# Changes to a minibinder against a peptidyl-prolyl cis-trans isomerase

The target is a peptidyl-prolyl cis-trans isomerase from Bacteroidota.

Target sequence: MYRYMNKIFVFILLGIMGLTCSQNSKDPKIVIETEYGNMSVKLYDSTPKHKENFIKLVKEGYYKDLLFHRVIPGFMIQGGDPDSKNAPAGKQLGAGGPGYTIPAEIGQYHFKGALAAARTGDQANPEKRSSGSQFYIVQGQPIAMTQLEYIVMPNGSKYFKTDMERYAKYGGTPFLDGSYTVFGEVTAGMEVIDKIAGVQCDPMNRPVKDVKMNIVIK

Starting binder: MKKYTEEIGGIDPYALLEEMEKAKADPEVARQLDKRELNRYRAKQKKLLAALEKVKAKGDPDMEFLMLYHKSKVALVFLNELAAEEEAKRRAA

Computed backbone of the complex, before any changes:
Amino acid sequence: MYRYMNKIFVFILLGIMGLTCSQNSKDPKIVIETEYGNMSVKLYDSTPKHKENFIKLVKEGYYKDLLFHRVIPGFMIQGGDPDSKNAPAGKQLGAGGPGYTIPAEIGQYHFKGALAAARTGDQANPEKRSSGSQFYIVQGQPIAMTQLEYIVMPNGSKYFKTDMERYAKYGGTPFLDGSYTVFGEVTAGMEVIDKIAGVQCDPMNRPVKDVKMNIVIK
Amino acid sequence: MKKYTEEIGGIDPYALLEEMEKAKADPEVARQLDKRELNRYRAKQKKLLAALEKVKAKGDPDMEFLMLYHKSKVALVFLNELAAEEEAKRRAA
């Protein structure tokens, strides 16, 4: 049976089953660990450059002891700045990365739990290229269907009713759709998002008590 | 980014956002606003949104700006709904 995802590819090659039903069981099980609990994530095959890069950085231990350095309640929690490792209190963060950016892979929506790539603004970055390391996890809030009607994505597209219903029931940040790459989602530990989003922050949205992470493959 | 945490149009956008989010979370408290208070909030929200429109037109909106802009539009819709409810109650009385 074709479950998926719309279309089928492809049982073209050789065999049918295993080769063409590609994947997922081989994907690493990625867990973001914090003192508030763990968040399991899956990465999307539709964003292969972001997926490959994130896995590479996780395997290198890149995220160990980095902070969720920017937390905005009702919106998102952001981390992955290498300058956040051992950063003194009050240090302004958010400018660091691995020295490269990733081409945009825009398509997936910012429902609650979305794992998305941070980036610089459109004027300096008209191609909407992603930070090589900085990411955010969407908290958002439920949004009434009537309020979603006035959101038009950058390409002029409107939402399907089912996507609007998902935003209304579970929440998210639809005003980012079409403008930022979403490359994965939280599959377990959704409540950890809310715990981190609720911590006390300084005026620059950095948690007063640092929220350290590590990201591991289990 | 520090620029978006300072006043825009003479209004602290984060302080107003926090008030509006609290009001949305507890609509029964928000319905206790009388007509004068409600109109003051609507005027303030309209002024902030007009200023944000100017910033959007001239600037390079980042993710935090888009959040402020979106939530300001939602807040105005919410306040307009409260005003319509209050008007309907006065006419029914």
């Amino acid at each position: 049976m074709y479950r998926y995802m719309n279309k089928i590819f492809v049982f073209i090659l050789l065999g049918i089953m295993g080769l063409t039903c590609s994947q997922n069981s081989k994907d690493p099980k990625i867990v973001i660990e914090t003192e508030y609990g763990n968040m399991s994530v899956k990465l999307y095959d539709s964003t292969p450059k972001h997926k490959e890069n994130f896995i590479k950085l996780v395997k290198e231990g890149y995220y160990k002891d980095l902070l969720f350095h920017r937390v905005i309640p009702g919106f998102m929690i952001q981390g992955g700045d290498p300058d956040s490792k051992n950063a003194p209190a009050g240090k302004q963060l958010g400018a660091g990365g691995p020295g490269y950016t990733i081409p945009a892979e825009i398509g997936q929506y910012h429902f609650k739990g979305a794992l998305a790539a941070a980036r610089t603004g459109d004027q300096a970055n008209p191609e909407k290229r992603s930070s090589g390391s900085q990411f955010y996890i969407v908290q958002g809030q439920p949004i009434a269907m009537t309020q979603l009607e006035y959101i038009v994505m950058p390409n002029g597209s409107k939402y399907f009713k089912t996507d609007m219903e998902r935003y209304a029931k579970y929440g998210g940040t639809p005003f980012l759709d079409g403008s930022y790459t979403v490359f994965g989602e939280v599959t377990a530990g959704m409540e950890v998002i809310d715990k981190i989003a609720g911590v006390q922050c300084d005026p620059m949205n950095r948690p007063v008590k640092d929220v350290k992470m590590n990201i591991v493959i289990k | 980014m520090k620029k978006y945490t300072e006043e825009i149009g003479g209004i602290d956008p984060y302080a107003l956002l926090e008030e509006m989010e609290k009001a949305k979370a507890d609509p029964e408290v928000a319905r206790q606003l009388d007509k004068r208070e409600l109109n003051r909030y609507r005027a303030k929200q309209k002024k902030l949104l007009a200023a944000l429109e100017k910033v959007k037109a001239k600037g390079d909106p980042d993710m935090e700006f888009l959040m402020l802009y979106h939530k300001s539009k939602v807040a105005l819709v919410f306040l307009n709904e409260l005003a319509a409810e209050e008007e309907a109650k006065r006419r029914a009385a």

All structures and binding effects here come from computation rather than measurement.

## Round 1: Glu64→Lys and Val74→Asp

The binder with Glu64→Lys and Val74→Asp should bind less avidly than the starting design, which remains the template, the best design so far. Both positions lie in binder helix 4. Glu64 forms a salt bridge with target Arg70; lysine gains a hydrogen bond to target Asn205 but puts two positive charges together. Asp74 loses most of valine's packing against target Gln147. Either change could be costly.

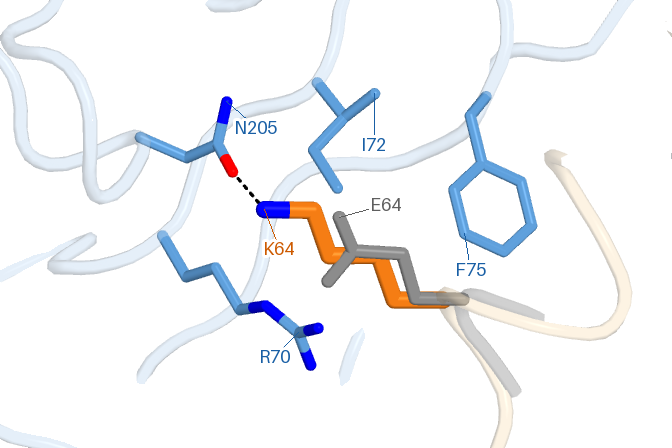
Glu64→Lys, with the old side chain gray, the new one orange, and target Arg70, Ile72, Phe75 and Asn205 blue. Here and below, any dashes link polar atoms that lie close in one sampled model; the description keeps to bonds found in a majority of the models.

## Round 2: Met1→Ile

The Met1→Ile variant is predicted to leave the binder about as able to bind. The terminal methionine has no lasting partner, while isoleucine rests against target Met204. This contact apparently adds little, and the template stays.

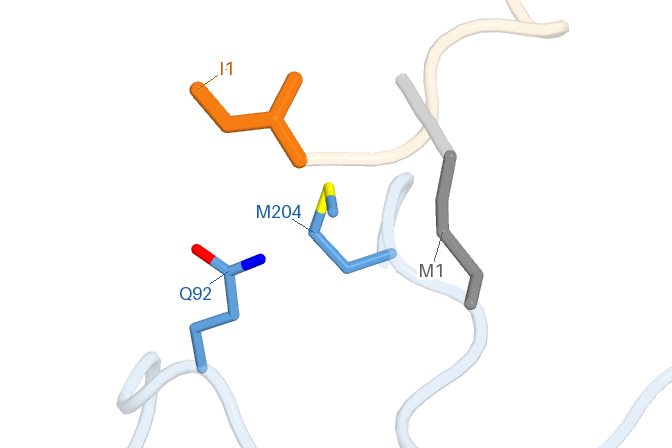
Met1→Ile near target Gln92 and Met204, with the old binder overlaid on the new pose.

## Round 3: Met63→Leu and Met67→Arg

With Met63→Leu and Met67→Arg, predicted affinity falls far below the template's. In helix 4, Met63 nestles among target Phe75, Met76, Tyr136, Leu176 and Tyr180, and Met67 lies against target Phe75 and Phe175. The variant cannot be placed reliably, so its contacts are unknown. Burying arginine's charge among aromatic rings is plausibly expensive, though branched leucine may also fit poorly. Neither is kept.

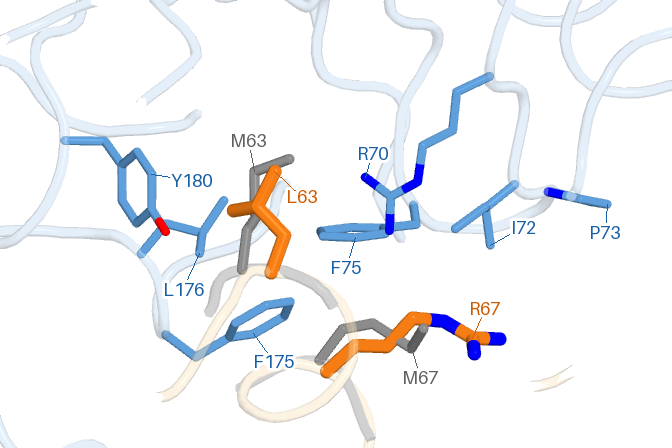
Met63→Leu and Met67→Arg, with target residues including Phe75, Phe175, Leu176 and Tyr180.

## Round 4: Met67→Phe and Val74→Met

The binder with Met67→Phe and Val74→Met is expected to bind more avidly than the template. Phe67 keeps target Phe75 and Phe175 as partners and adds Ile72, while the longer Met74 reaches target Tyr150 as well as Gln147. Both probably bury more nonpolar surface, and the pair enters the template.

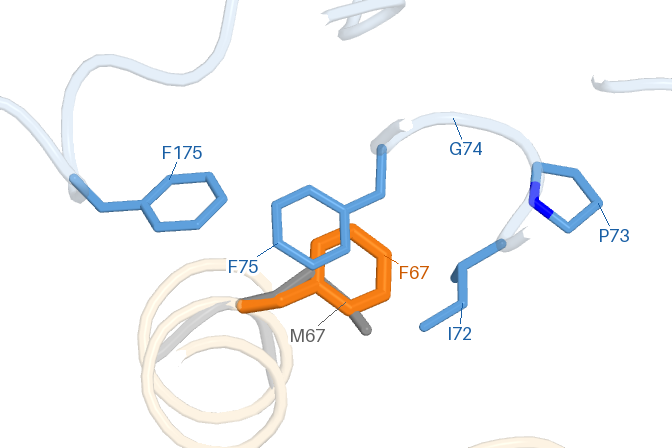
Met67→Phe beside target Ile72, Phe75 and Phe175.

## Round 5: Glu21→Gln and Lys73→Tyr

Glu21→Gln with Lys73→Tyr is predicted to leave the binder much less able to bind. Glu21, in helix 1, hydrogen-bonds to target Gln141, and Lys73, in helix 4, to the backbone of target Tyr150; their replacements only graze these partners. Binder Met63 also loses its backbone hydrogen bond to target Tyr180, and Leu66 its packing on target Leu176, suggesting a wider disturbance. The template stands.

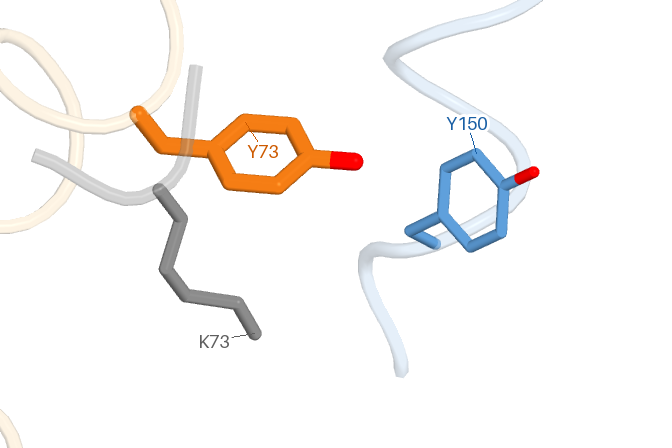
Lys73→Tyr beside target Tyr150.

## Round 6: Phe67→Met and Val77→Ala

With Phe67→Met and Val77→Ala, computed affinity decreases relative to the template. Restoring methionine gives up target Ile72. Ala77, in helix 4, still meets target Tyr150, but binder Met74 no longer does. Thinner packing at both sites may explain the decline, and the pair is dropped.

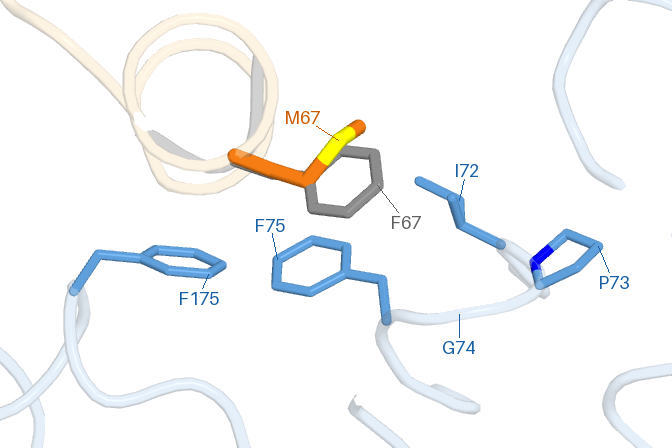
Phe67→Met beside target Ile72, Phe75 and Phe175.

## Round 7: Pro61→Thr

The binder with Pro61→Thr is expected to bind more avidly than the template. In the loop before helix 4, proline only brushes target Gly121 and Asp122. Threonine brings a backbone NH and a hydroxyl, and makes two hydrogen bonds with Asp122, one between backbones. These probably explain the gain, although binder Lys2 also picks up target Met204 and binder Asp60 loses packing on target Gln123. Thr61 is carried forward.

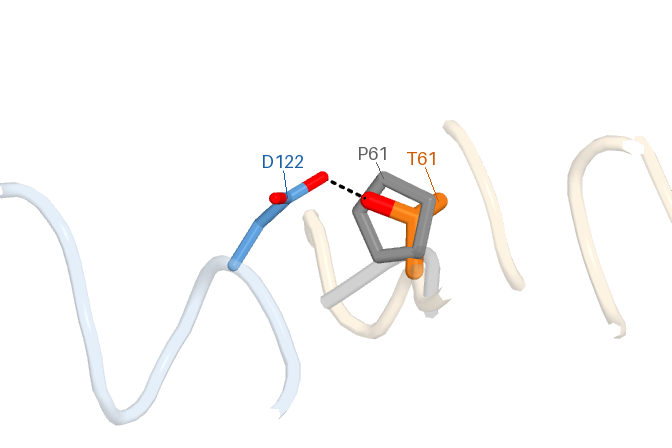
Pro61→Thr beside target Asp122.

## Round 8: Glu21→Asp and Asp60→Pro

Glu21→Asp with Asp60→Pro is predicted to leave the binder less able to bind. The shorter Asp21 no longer reaches target Gln141. Position 60 makes little contact either way, but neighboring Thr61 loses a hydrogen bond to target Asp122, perhaps because proline constrains the loop. Neither change is kept.

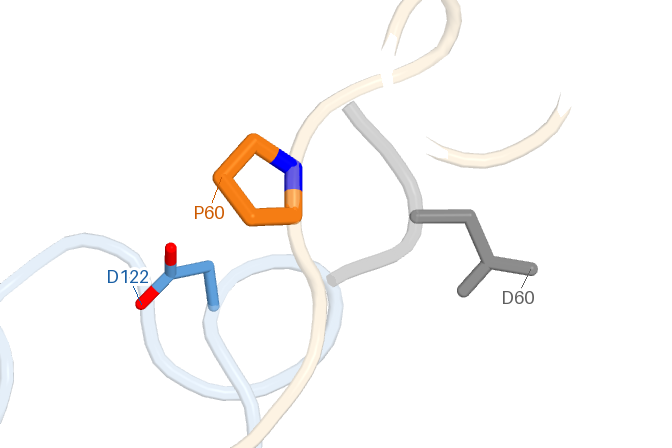
Asp60→Pro near target Asp122, with the old binder overlaid on the new pose.

## Round 9: Met1→Ala and Asp62→Glu

With Met1→Ala and Asp62→Glu, modelled affinity roughly matches the template's. Position 1 has little contact to lose, and the longer Glu62 reaches from the loop to form a salt bridge with target Arg70. Binder Gly59 gains a backbone hydrogen bond with target Gln123, but Thr61 loses its own with target Asp122, and Lys2 leaves target Met204. Gains and losses may cancel; the template stays.

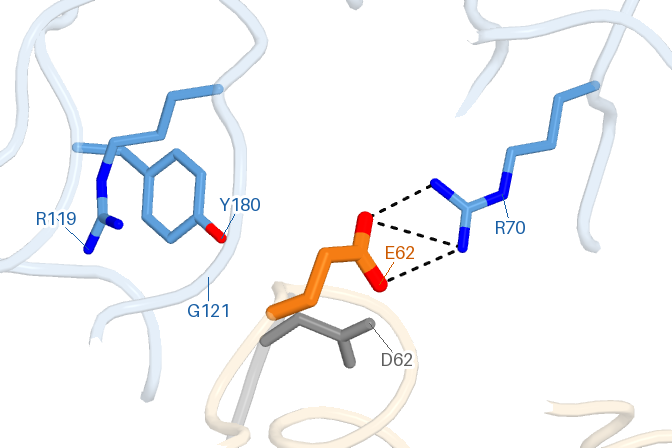
Asp62→Glu with target Arg70, Arg119, Gly121 and Tyr180.

## Round 10: Glu64→Pro

The binder with Glu64→Pro is expected to bind far less avidly than the template. Proline touches target Arg70 and Ile72 but cannot form the salt bridge, which lysine also forfeits in round 1. It may additionally strain helix 4. Glu64 stays.

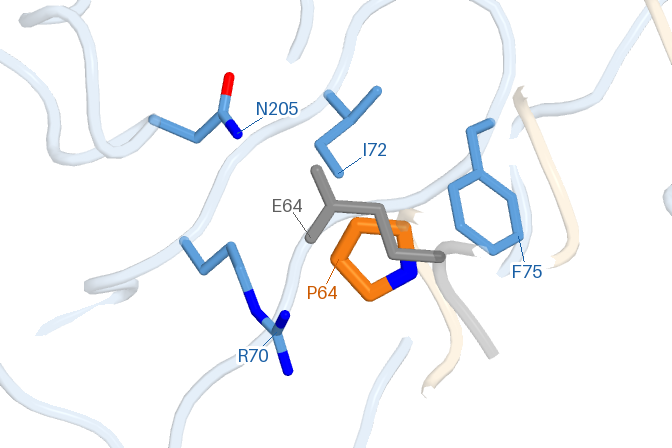
Glu64→Pro with target Arg70, Ile72, Phe75 and Asn205.

## Round 11: Leu66→Ala and His70→Phe

Leu66→Ala with His70→Phe is predicted to leave the binder better able to bind. In helix 4, position 66 trades target Leu176 for Phe175. Phe70 retains histidine's contacts with target Ile151 and Phe175 and adds Ile143. A nonpolar ring plausibly suits this greasy patch, and alanine may make room, but their effects cannot be separated. Both join the template.

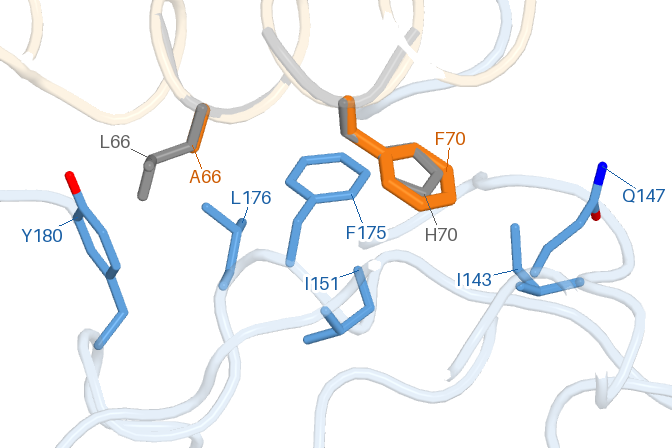
His70→Phe and Leu66→Ala, with target residues including Ile143, Ile151, Phe175 and Leu176.

## Round 12: Glu21→Asp and Lys71→Leu

With Glu21→Asp and Lys71→Leu, predicted affinity drops below the template's. Lys71, in helix 4, donates a hydrogen bond to target Gln141 that leucine cannot supply. Glu21 by now only skims Gln141, and aspartate loses even that. Leaving this amide without either partner is a likely cost, and the template is unchanged.

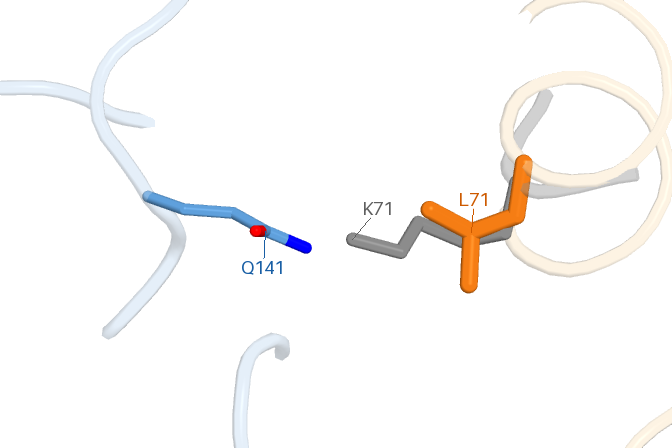
Lys71→Leu beside target Gln141.

## Round 13: Tyr14→Ile and Thr61→Phe

The binder with Tyr14→Ile and Thr61→Phe is expected to bind less avidly than the template. In helix 1, Ile14 loses tyrosine's faint contacts with target Ile72 and Asn205. Phe61 keeps the backbone hydrogen bond with target Asp122 but replaces the second bond with packing, probably a poor trade beside a carboxylate. Neither is adopted.

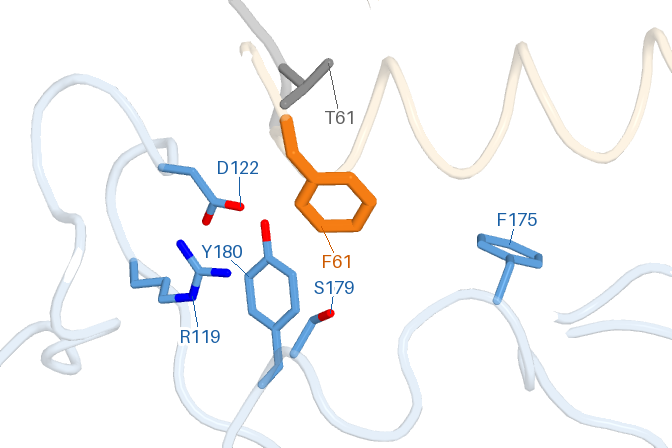
Thr61→Phe with target residues including Arg119, Asp122 and Tyr180.

## Round 14: Thr61→Tyr and Met63→Val

Thr61→Tyr with Met63→Val is predicted to leave the binder far less able to bind. Tyr61 loses both hydrogen bonds to target Asp122. The shorter Val63 keeps most of methionine's partners but misses target Met76, possibly leaving the pocket underfilled. The template keeps Thr61 and Met63.

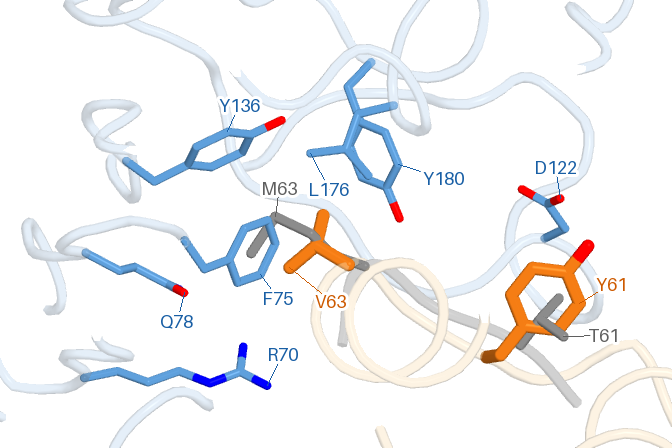
Met63→Val and Thr61→Tyr, with target residues including Phe75, Asp122, Tyr136 and Tyr180.

## Round 15: Tyr14→Asp and Asp60→Gly

With Tyr14→Asp and Asp60→Gly, computed affinity falls far below the template's. Neither original residue makes much contact, so their own interactions do not explain the drop. Elsewhere, hydrogen bonds from binder Thr61 to target Asp122 and from binder Lys71 to target Gln141 disappear, perhaps reflecting a looser loop or fold. The pair is discarded.

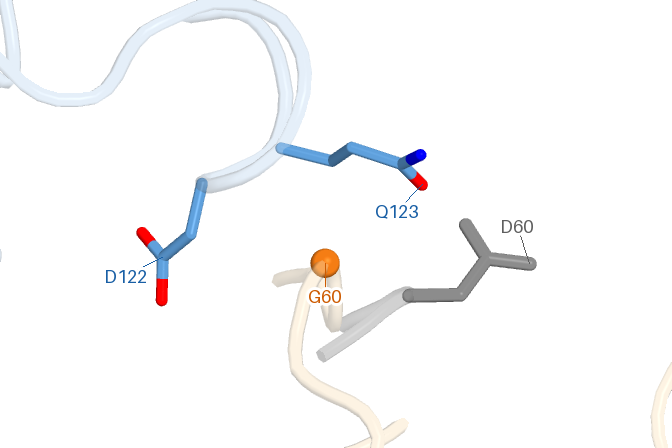
Asp60→Gly near target Asp122 and Gln123.

## The final design

The best design overall is the template from round 11, carrying Pro61→Thr, Leu66→Ala, Met67→Phe, His70→Phe and Val74→Met. It is predicted to bind far better than the starting binder, and its interface is modelled with confidence.

Final binder: MKKYTEEIGGIDPYALLEEMEKAKADPEVARQLDKRELNRYRAKQKKLLAALEKVKAKGDTDMEFAFLYFKSKMALVFLNELAAEEEAKRRAA

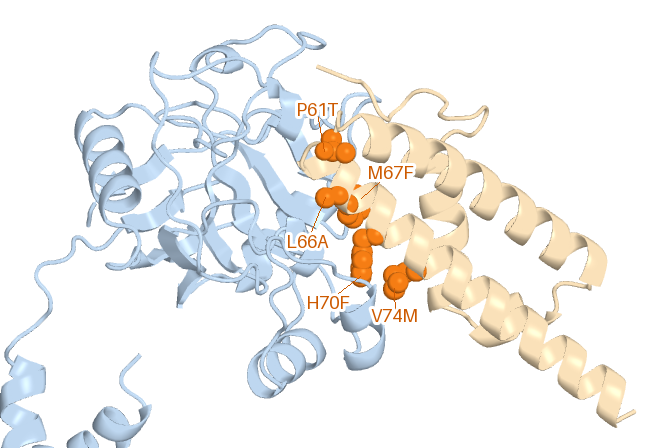
The final complex, with the target pale blue, the binder pale orange and side chains that differ from the start as orange spheres.

## What this target wants from a binder

The predictions favor a hydrophobic face on binder helix 4. Long, flexible Met63 fills the pocket around target Met76, while Phe67 and Phe70 lay nonpolar rings against target Phe175 and nearby isoleucines, with small Ala66 alongside. Met74 and Val77 cover target Tyr150.

Around that face, they favor matched polar partners: a small hydroxyl-bearing residue at binder position 61 for target Asp122, an acid at 64 for target Arg70, and a hydrogen-bond donor at 71 for target Gln141. Of these preferences, only Thr61 and Glu64 are supported by single changes.

The predictions argue against proline at binder positions 61 and 64. Less certainly, since these changes come in pairs, they disfavor positive charge at 64 or 67, branched residues at 63, aromatic rings at 61 or 73, and proline or glycine at 60. Every variant altering binder Tyr14 or Glu21 also fares worse, so sparse target contact is no assurance that a residue is free to change.